# Side-chain substitutions in a nanobody against an anti-sigma factor antagonist

Target, an anti-sigma factor antagonist from Lachnospiraceae: MEQFQVKGRTLVIRMPKELDHHTTGQIPGIADRMIGEKNIQRIEFDFRDTGFMDSSGIGVIMGRYQKLRLLGGSVAVTHVSDRIWRILHLAGVTKVIEVEKERNWKESK

Starting nanobody, numbered sequentially along the chain, as is the target: EVQLVESGGGVVQPGGSLRLSCVASRIIVGLALMAWYRQTPGNQRDWLATILSGGFSFYADSVKGRFTVSRDNAKNTVYLQMNSLRPEDTALYYCRDIDNDYWGQGTLVTVSS

Computed backbone of the complex, before any changes:
């Protein structure tokens, strides 16, 4: 499944365009199963396609954070837009887990 | 309009406890992204704790283990239980509806011997 990619002991989850109560669906269940079955030590939530997120979306992130922390693992959020970063920052998520904004690729040339 | 009214602040000795309340109107706190902050003079408001619509909560390192956020959906109220208070906890405490960017007026907590 392209949405869930295992790279070593890191699970990368491609988050949907809108992350809310209707779209979080099976993400928690699948992620939790993969943590156990694949011995995952790190989850990266990839927000490159995500333009909207509410409290349900934060719950998905923080639920996996709590589980992985009990196992000695970690969580990161990557490729967030400025808007998503602000929501995460105001909610205190940036003080608890690593959150990286989408980078400007012009300098890579 | 959303209105948030904090209460429960006061003067307390170090090691003491206080329970702050945030009564909301025109939103449902159980469905909202609610958080507590505090502010000392001349500084930005510091995030303390967040409670999600599902009831999951998380905390800044400075207050983890001493503060607990909770809510009572029937009273449309969010609480901040503050234990083992220290002089550095002296501040104006605010609740916030993050999604709608509404703040309460704040309630003052003074911890002094």
């Amino acid at each position: 499944m392209e949405q869930f990619q295992v790279k070593g002991r890191t699970l990368v989850i491609r988050m949907p365009k809108e992350l809310d109560h209707h779209t979080t669906g099976q993400i928690p269940g699948i992620a939790d199963r993969m943590i156990g079955e694949k011995n995952i030590q790190r989850i990266e939530f990839d927000f490159r396609d995500t333009g909207f997120m509410d409290s349900s979306g934060i719950g998905v992130i923080m639920g996996r954070y709590q589980k992985l922390r009990l196992l000695g693992g970690s969580v990161a959020v990557t490729h967030v837009s400025d808007r998503i970063w602000r929501i995460l920052h105001l909610a205190g998520v940036t003080k608890v887990i690593e959150v990286e904004k989408e980078r400007n690729w012009k300098e890579s040339k | 309009e959303v209105q948030l009214v904090e209460s429960g602040g006061g003067v307390v000795q170090p090691g003491g406890s206080l329970r702050l309340s945030c009564v909301a109107s025109r939103i449902i706190v159980g469905l909202a992204l609610m958080a507590w902050y505090r502010q000392t003079p001349g500084n930005q408001r510091d995030w303390l704790a967040t409670i999600l619509s599902g009831g999951f909560s998380f905390y800044a390192d400075s207050v983890k283990g001493r503060f607990t956020v909770s809510r009572d959906n029937a009273k449309n109220t969010v609480y901040l239980q503050m234990n083992s208070l220290r002089p550095e906890d002296t501040a104006l405490y605010y609740c916030r509806d993050i999604d709608n960017d509404y703040w309460g007026q704040g309630t003052l907590v003074t911890v002094s011997s």

All structures and outcomes described here came from computation, and none was measured experimentally.

## p.Thr50Ser

The substitution p.Thr50Ser likely disfavored complex formation. In the template, initially the starting nanobody, Thr50 of CDR2 lay against target Ala91 and hydrogen-bonded to its backbone. Serine kept the hydroxyl but lacked the methyl group, and the mutant could not be placed reliably on the target. The methyl may have supplied packing or oriented the hydroxyl.

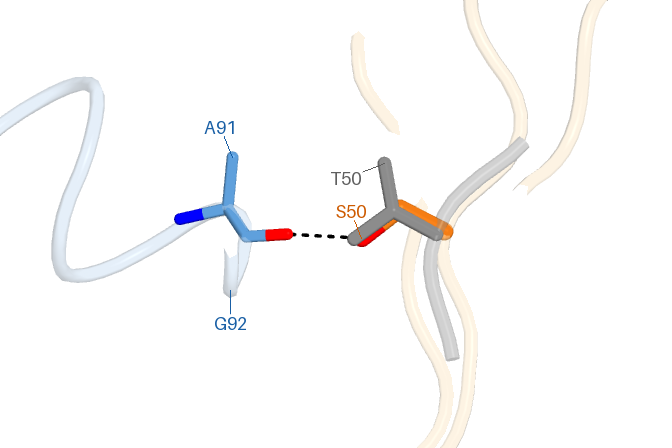
Binder p.Thr50Ser beside target Ala91 and Gly92, with the old side chain gray, the new one orange and target residues blue. In every panel, a dashed line is a polar contact in that particular model; only those that persist from model to model count as bonds in the text.

## p.Phe58Ile

According to the prediction, p.Phe58Ile made the binder far worse at holding the target. Phe58 of CDR2 had covered a largely nonpolar patch formed by target Ile58, Met62, Ala91, Gly92 and Val93. With isoleucine, no dependable binding mode emerged, suggesting that hydrophobicity could not replace the ring's broad, flat surface.

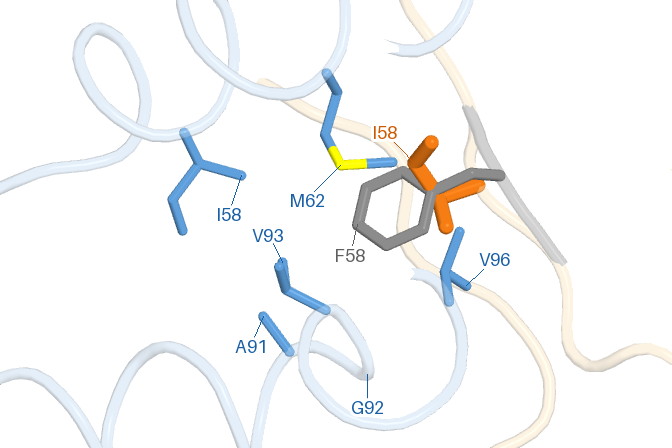
Binder p.Phe58Ile, overlaid on the template's pose, near target Ile58, Met62 and Val93.

## p.Phe58Val

When p.Phe58Val was introduced, the modelled complex was much weaker, and its geometry uncertain. Valine, branched like isoleucine but smaller still, presumably could not span the patch from target Met62 to Ala91 as the ring had.

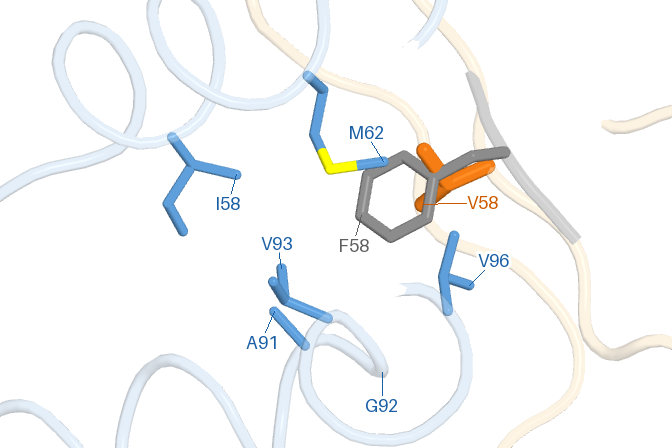
Binder p.Phe58Val, overlaid on the template's pose, near target Met62, Ala91 and Val93.

## p.Leu33Phe+p.Phe56Ile+p.Phe58Tyr+p.Asp101Asn

Carrying these substitutions, the binder formed a predicted interaction far weaker than the template's. Leu33 of CDR1 had touched target Ser55, Ile58 and Ala91, Phe56 of CDR2 had rested against target Met62 and Gln66, and Asp101 of CDR3 had grazed target Arg86. The mutant reshaped the nonpolar contacts, removed a negative charge and added a hydroxyl to the ring at binder position 58. Its placement was unresolved, and no single substitution could be blamed.

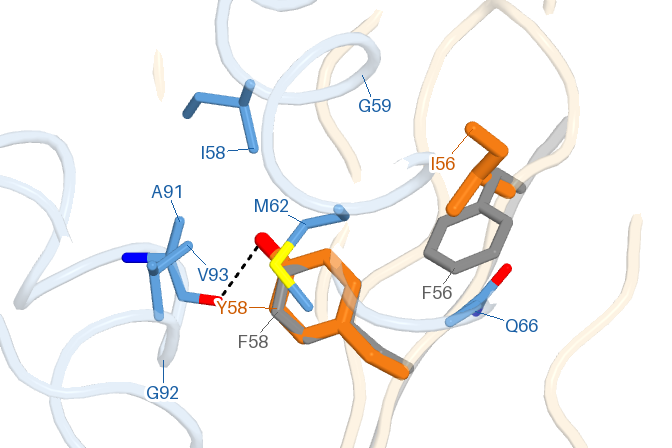
Binder p.Phe58Tyr and p.Phe56Ile near target Ile58, Met62 and Gln66.

## p.Ser53Tyr+p.Phe58Leu

The pair p.Ser53Tyr+p.Phe58Leu likely disfavored complex formation strongly. Ser53 of CDR2 had hydrogen-bonded to target Ser55 through both backbone and side chain. Tyrosine may have been too bulky for that close approach, while leucine removed the ring from the nonpolar patch. Either might explain the lack of a credible bound arrangement.

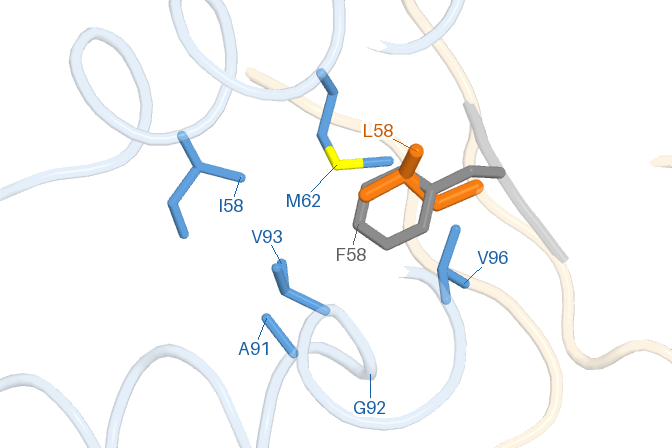
Binder p.Phe58Leu, overlaid on the template's pose, near target Ile58, Met62 and Val93.

## p.Phe56Trp+p.Phe58Arg

According to the prediction, p.Phe56Trp+p.Phe58Arg left the binder much less able to hold the target, with no clear orientation on it. Tryptophan enlarged the side chain that had met target Met62 and Gln66, and arginine brought a charge to the nonpolar patch. Burying that charge would be costly, although its effect was not isolated.

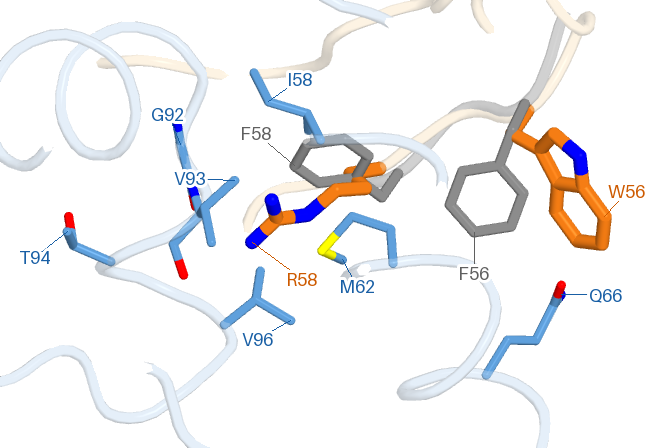
Binder p.Phe58Arg and p.Phe56Trp, overlaid on the template's pose, near target Met62, Gln66 and Val93.

## p.Leu33Phe+p.Thr50Trp+p.Leu52Gln+p.Ser53Thr

When these substitutions were introduced, the computed complex was far weaker and poorly defined. Larger rings replaced Leu33 and Thr50, both neighbors of target Ala91. A polar amide replaced Leu52 of CDR2, which had leaned on target Ile58, and position 53 gained a methyl beside its hydrogen bonds to target Ser55. Crowding and lost nonpolar contact were both plausible causes.

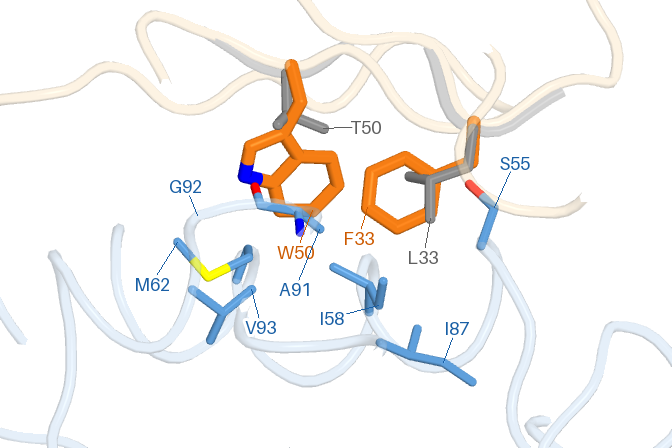
Binder p.Leu33Phe and p.Thr50Trp, overlaid on the template's pose, near target Ser55, Ile58 and Ala91.

## p.Ala32Arg+p.Thr50Val

Carrying p.Ala32Arg+p.Thr50Val, the binder was predicted to interact much more weakly than the template and had no trustworthy placement. Ala32 of CDR1, which had only brushed target Ser55, became long and charged. Valine preserved threonine's shape but could not hydrogen-bond to target Ala91. Alongside the serine mutant, this suggested that position 50 needed both hydroxyl and methyl, though the arginine might also have been responsible.

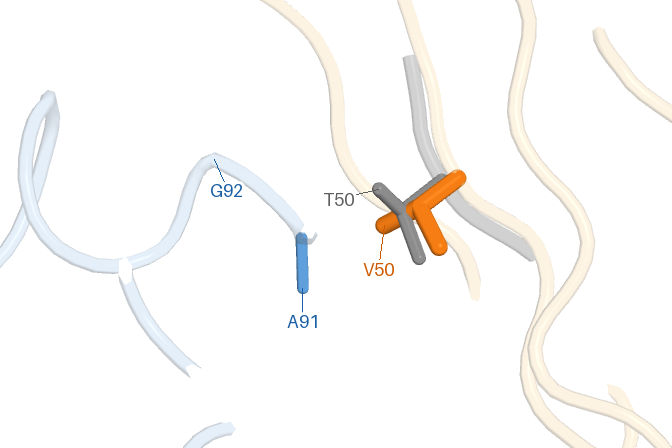
Binder p.Thr50Val beside target Ala91 and Gly92.

## p.Thr50Ile+p.Phe58Leu

The combination p.Thr50Ile+p.Phe58Leu likely disfavored complex formation by a wide margin. It removed both the hydroxyl bonded to target Ala91 and the ring lying over that same residue. Aliphatic replacements apparently could not compensate, and the bound structure remained uncertain.

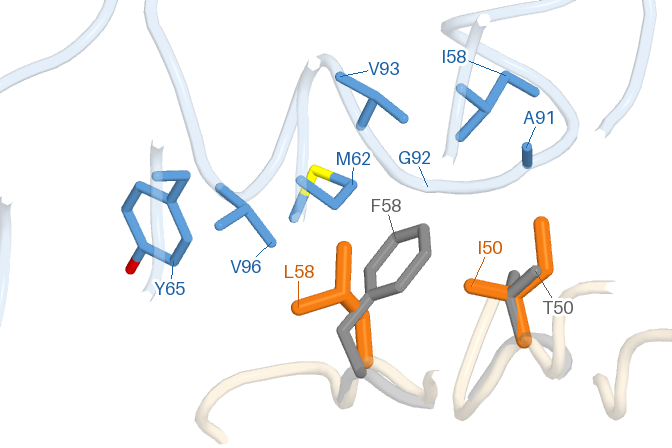
Binder p.Phe58Leu and p.Thr50Ile, overlaid on the template's pose, near target Met62, Ala91 and Gly92.

## p.Ala32Tyr+p.Phe56Thr

According to the prediction, p.Ala32Tyr+p.Phe56Thr made the binder far poorer at holding the target. Tyrosine added bulk near target Ser55, while short, polar threonine offered less surface to target Met62 and Gln66. No convincing complex was obtained in which to distinguish crowding from lost packing.

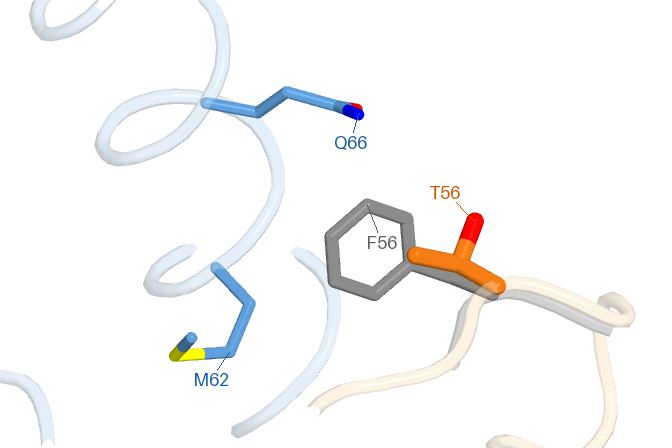
Binder p.Phe56Thr, overlaid on the template's pose, near target Met62 and Gln66.

## p.Leu33Ile+p.Ser53Gly+p.Phe56Leu+p.Ile98Val

When this set was introduced, the modelled complex was much weaker, without a reliable geometry. The substitutions at 33, 56 and 98 stayed hydrophobic, the last trimming a CDR3 side chain that had contacted target Leu90 and Ala91. Glycine removed the hydroxyl bonded to target Ser55 and could have loosened CDR2, making it a plausible but unproven cause.

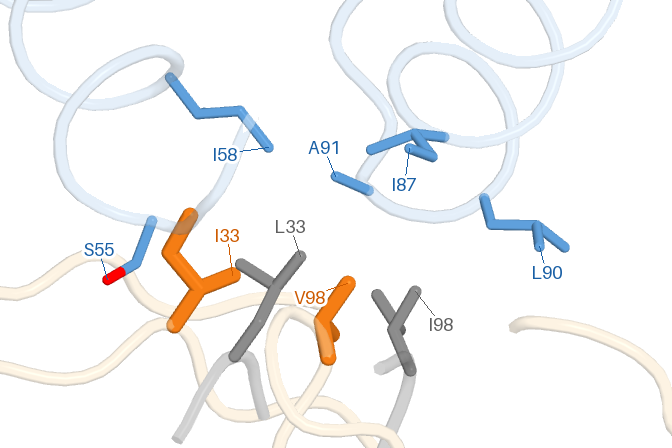
Binder p.Leu33Ile and p.Ile98Val near target Ser55, Ile58, Leu90 and Ala91.

## p.Arg96His

Carrying p.Arg96His, the binder formed a predicted interaction stronger than the template's, and this mutant became the new template. Arg96 of CDR3 had lain against target Leu90, which histidine scarcely reached, so the contacts did not explain the gain. A shorter, mostly neutral side chain may have suited the vicinity of positively charged target Arg86 in this background.

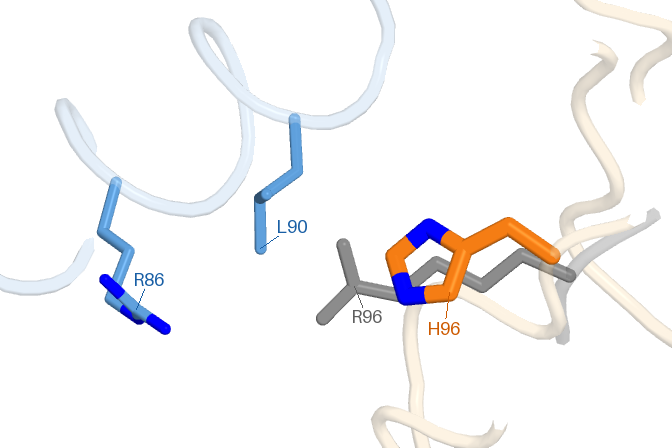
Binder p.Arg96His near target Arg86 and Leu90.

## p.Leu52Met

The substitution p.Leu52Met likely disfavored complex formation and was not kept. Methionine retained leucine's contact with target Ile58 and also reached target Ser55, while binder Phe58 settled against target Gly92. However, binder Leu33 lost contact with target Ile58, Thr50 its packing against target Ala91, and Ser53 its backbone hydrogen bond to target Ser55. The longer side chain seemed to unsettle its neighbors.

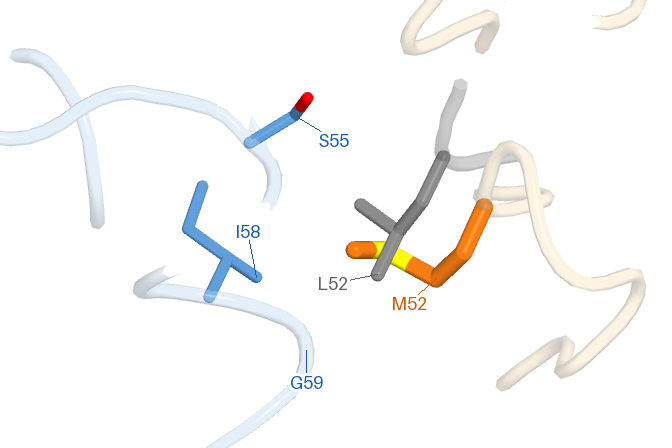
Binder p.Leu52Met near target Ser55, Ile58 and Gly59.

## p.Leu31Ser+p.Phe56Leu

According to the prediction, p.Leu31Ser+p.Phe56Leu made the binder better at holding the target, and both substitutions joined the template. Position 31 of CDR1 made no persistent contact before or after. Leu56 preserved the contacts with target Met62 and Gln66, and the backbone of binder Ser57 gained a hydrogen bond to that glutamine. The smaller leucine may have let CDR2 sit closer, although the substitutions were not tested separately.

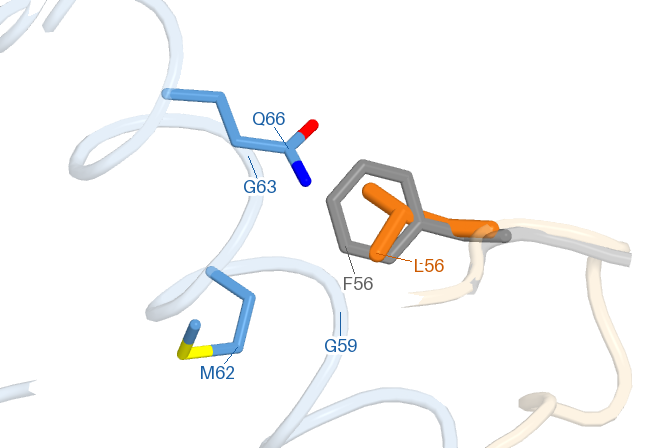
Binder p.Phe56Leu near target Met62, Gly63 and Gln66.

## p.Ser31Glu+p.Leu33Ile+p.Leu56Phe+p.His96Arg

When these substitutions were introduced, the computed complex was far weaker, and the template was left unchanged. Glu31 stayed clear of the target, position 33 shifted from target Ile58 to Ser55, and Arg96, like histidine, only skimmed target Leu90. Phe56 added target Gly63 to its contacts with Met62 and Gln66. The mutant undid earlier accepted substitutions, but its contacts did not account for so large a loss.

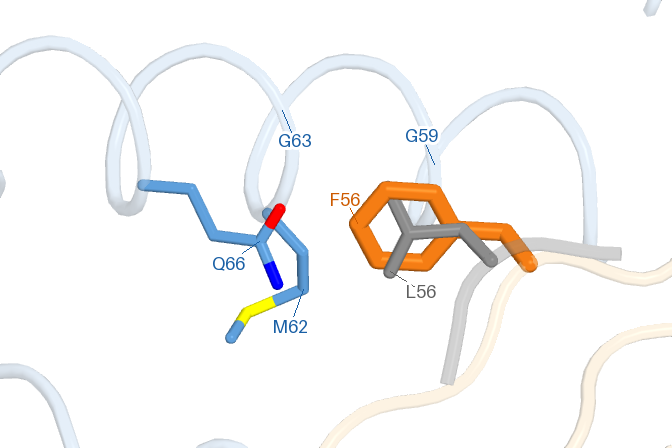
Binder p.Leu56Phe near target Met62, Gly63 and Gln66.

## p.Leu33Ile+p.Ser57Thr+p.Ile98Val+p.Asp101Glu

Carrying these substitutions, the binder was predicted to interact more strongly than the template, which it replaced. Ile33 met target Ser55 instead of Ile58, Thr57 kept the backbone hydrogen bond to target Gln66, and Val98 still contacted target Leu90 and Ala91. Asp101 had by now formed a salt bridge with target Arg86. Glutamate preserved it and, being longer, also lay against target Arg86 and Leu90. That reach may have helped, but credit belonged to the set.

Ile33, Leu56 and Val98 now coexisted in a favored design, strengthening the suspicion that p.Ser53Gly had caused the earlier loss.

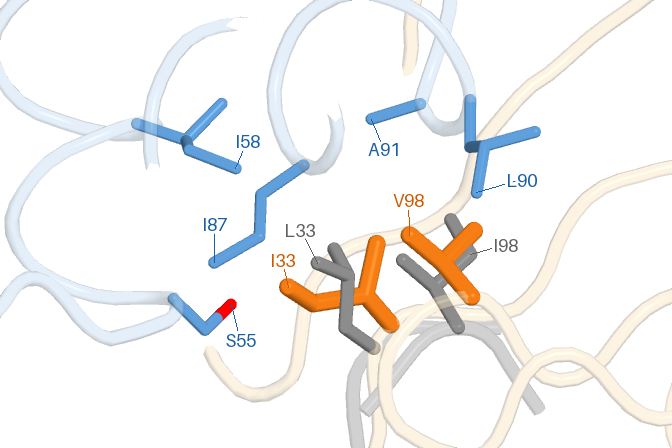
Binder p.Ile98Val and p.Leu33Ile near target Ser55, Leu90 and Ala91.

## p.Val29Ile+p.Ser31Tyr+p.Ile33Phe+p.His96Arg

This combination likely disfavored complex formation severely, leaving the binder's position in doubt. Every side chain grew. CDR1 positions 29 and 31 had made no lasting contact, His96 had grazed target Leu90, and Ile33 had adjoined target Ser55. A ring at 33 may have been too large, consistent with the other Phe33 mutants, though it was never tested alone.

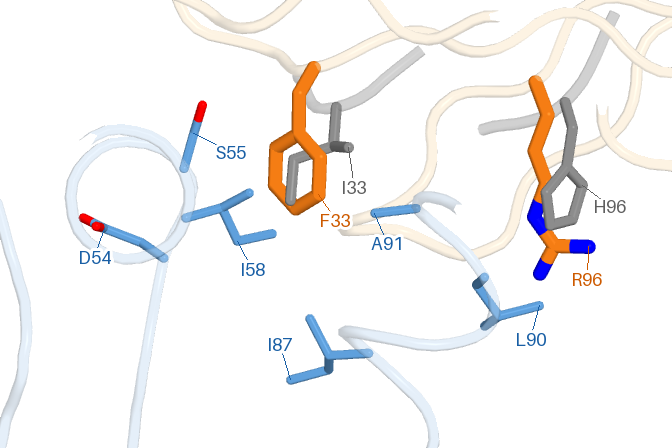
Binder p.Ile33Phe and p.His96Arg near target Ser55, Ile58 and Leu90.

## p.His96Arg+p.Asp99Ser

According to the prediction, p.His96Arg+p.Asp99Ser made the binder about as good at holding the target as before, so the template was retained. Arg96 regained firm contact with target Leu90 while binder Glu101 lost it, perhaps an even exchange. Position 99 of CDR3 had no steady partner with either residue. Histidine's earlier advantage therefore may have depended on its surroundings.

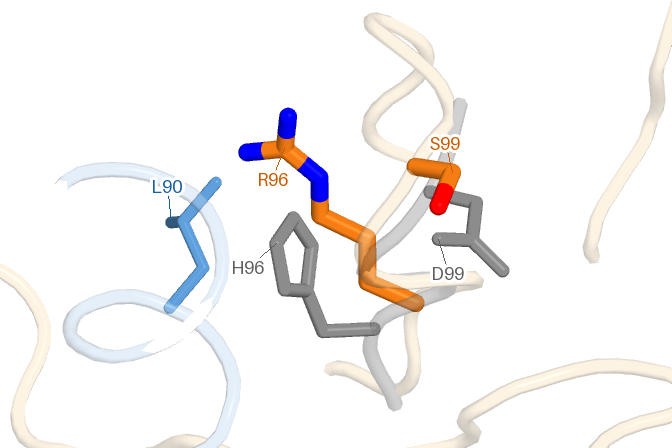
Binder p.His96Arg and p.Asp99Ser with target Leu90.

## The resulting design

The best design carried p.Leu31Ser+p.Leu33Ile+p.Phe56Leu+p.Ser57Thr+p.Arg96His+p.Ile98Val+p.Asp101Glu. It was predicted to bind far better than the starting nanobody, with a confidently modelled interface.

Its sequence: EVQLVESGGGVVQPGGSLRLSCVASRIIVGSAIMAWYRQTPGNQRDWLATILSGGLTFYADSVKGRFTVSRDNAKNTVYLQMNSLRPEDTALYYCHDVDNEYWGQGTLVTVSS

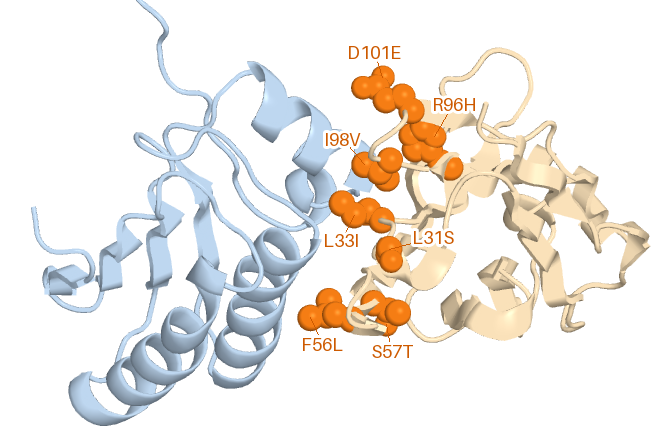
The whole complex, with the target pale blue, the binder pale orange and side chains differing from the start as orange spheres.

## What the target wants from a binder

The predictions favored preserving the contacts centered on the target's helical residues Ile58, Met62, Leu90 and Ala91 and its loop residue Gly92. The clearest preferences, each supported by single substitutions, were an aromatic phenylalanine at binder position 58, threonine at 50 for its hydrogen bond and packing, and leucine at 52. Framework Tyr37 and Trp47 hydrogen-bonded to the backbone of target Leu90 and Ala91, respectively, and Trp47 also reached target Lys95 and Val96, but neither was varied.

Around this core, on evidence from combined substitutions, the predictions favored a small hydroxyl-bearing serine at 53 for target Ser55, moderate aliphatic side chains at 33, 56 and 98, a backbone hydrogen bond from 57 to target Gln66, and glutamate at 101 for target Arg86. Histidine at 96 was a context-dependent preference. Binder Lys64 remained near the like-charged target Arg69, a possible repulsion that went untested.

The predictions argued against replacing binder Phe58 or Thr50 and against lengthening Leu52. Less certainly, they disfavored bulky residues at 32 and 33 and any departure from Ser53.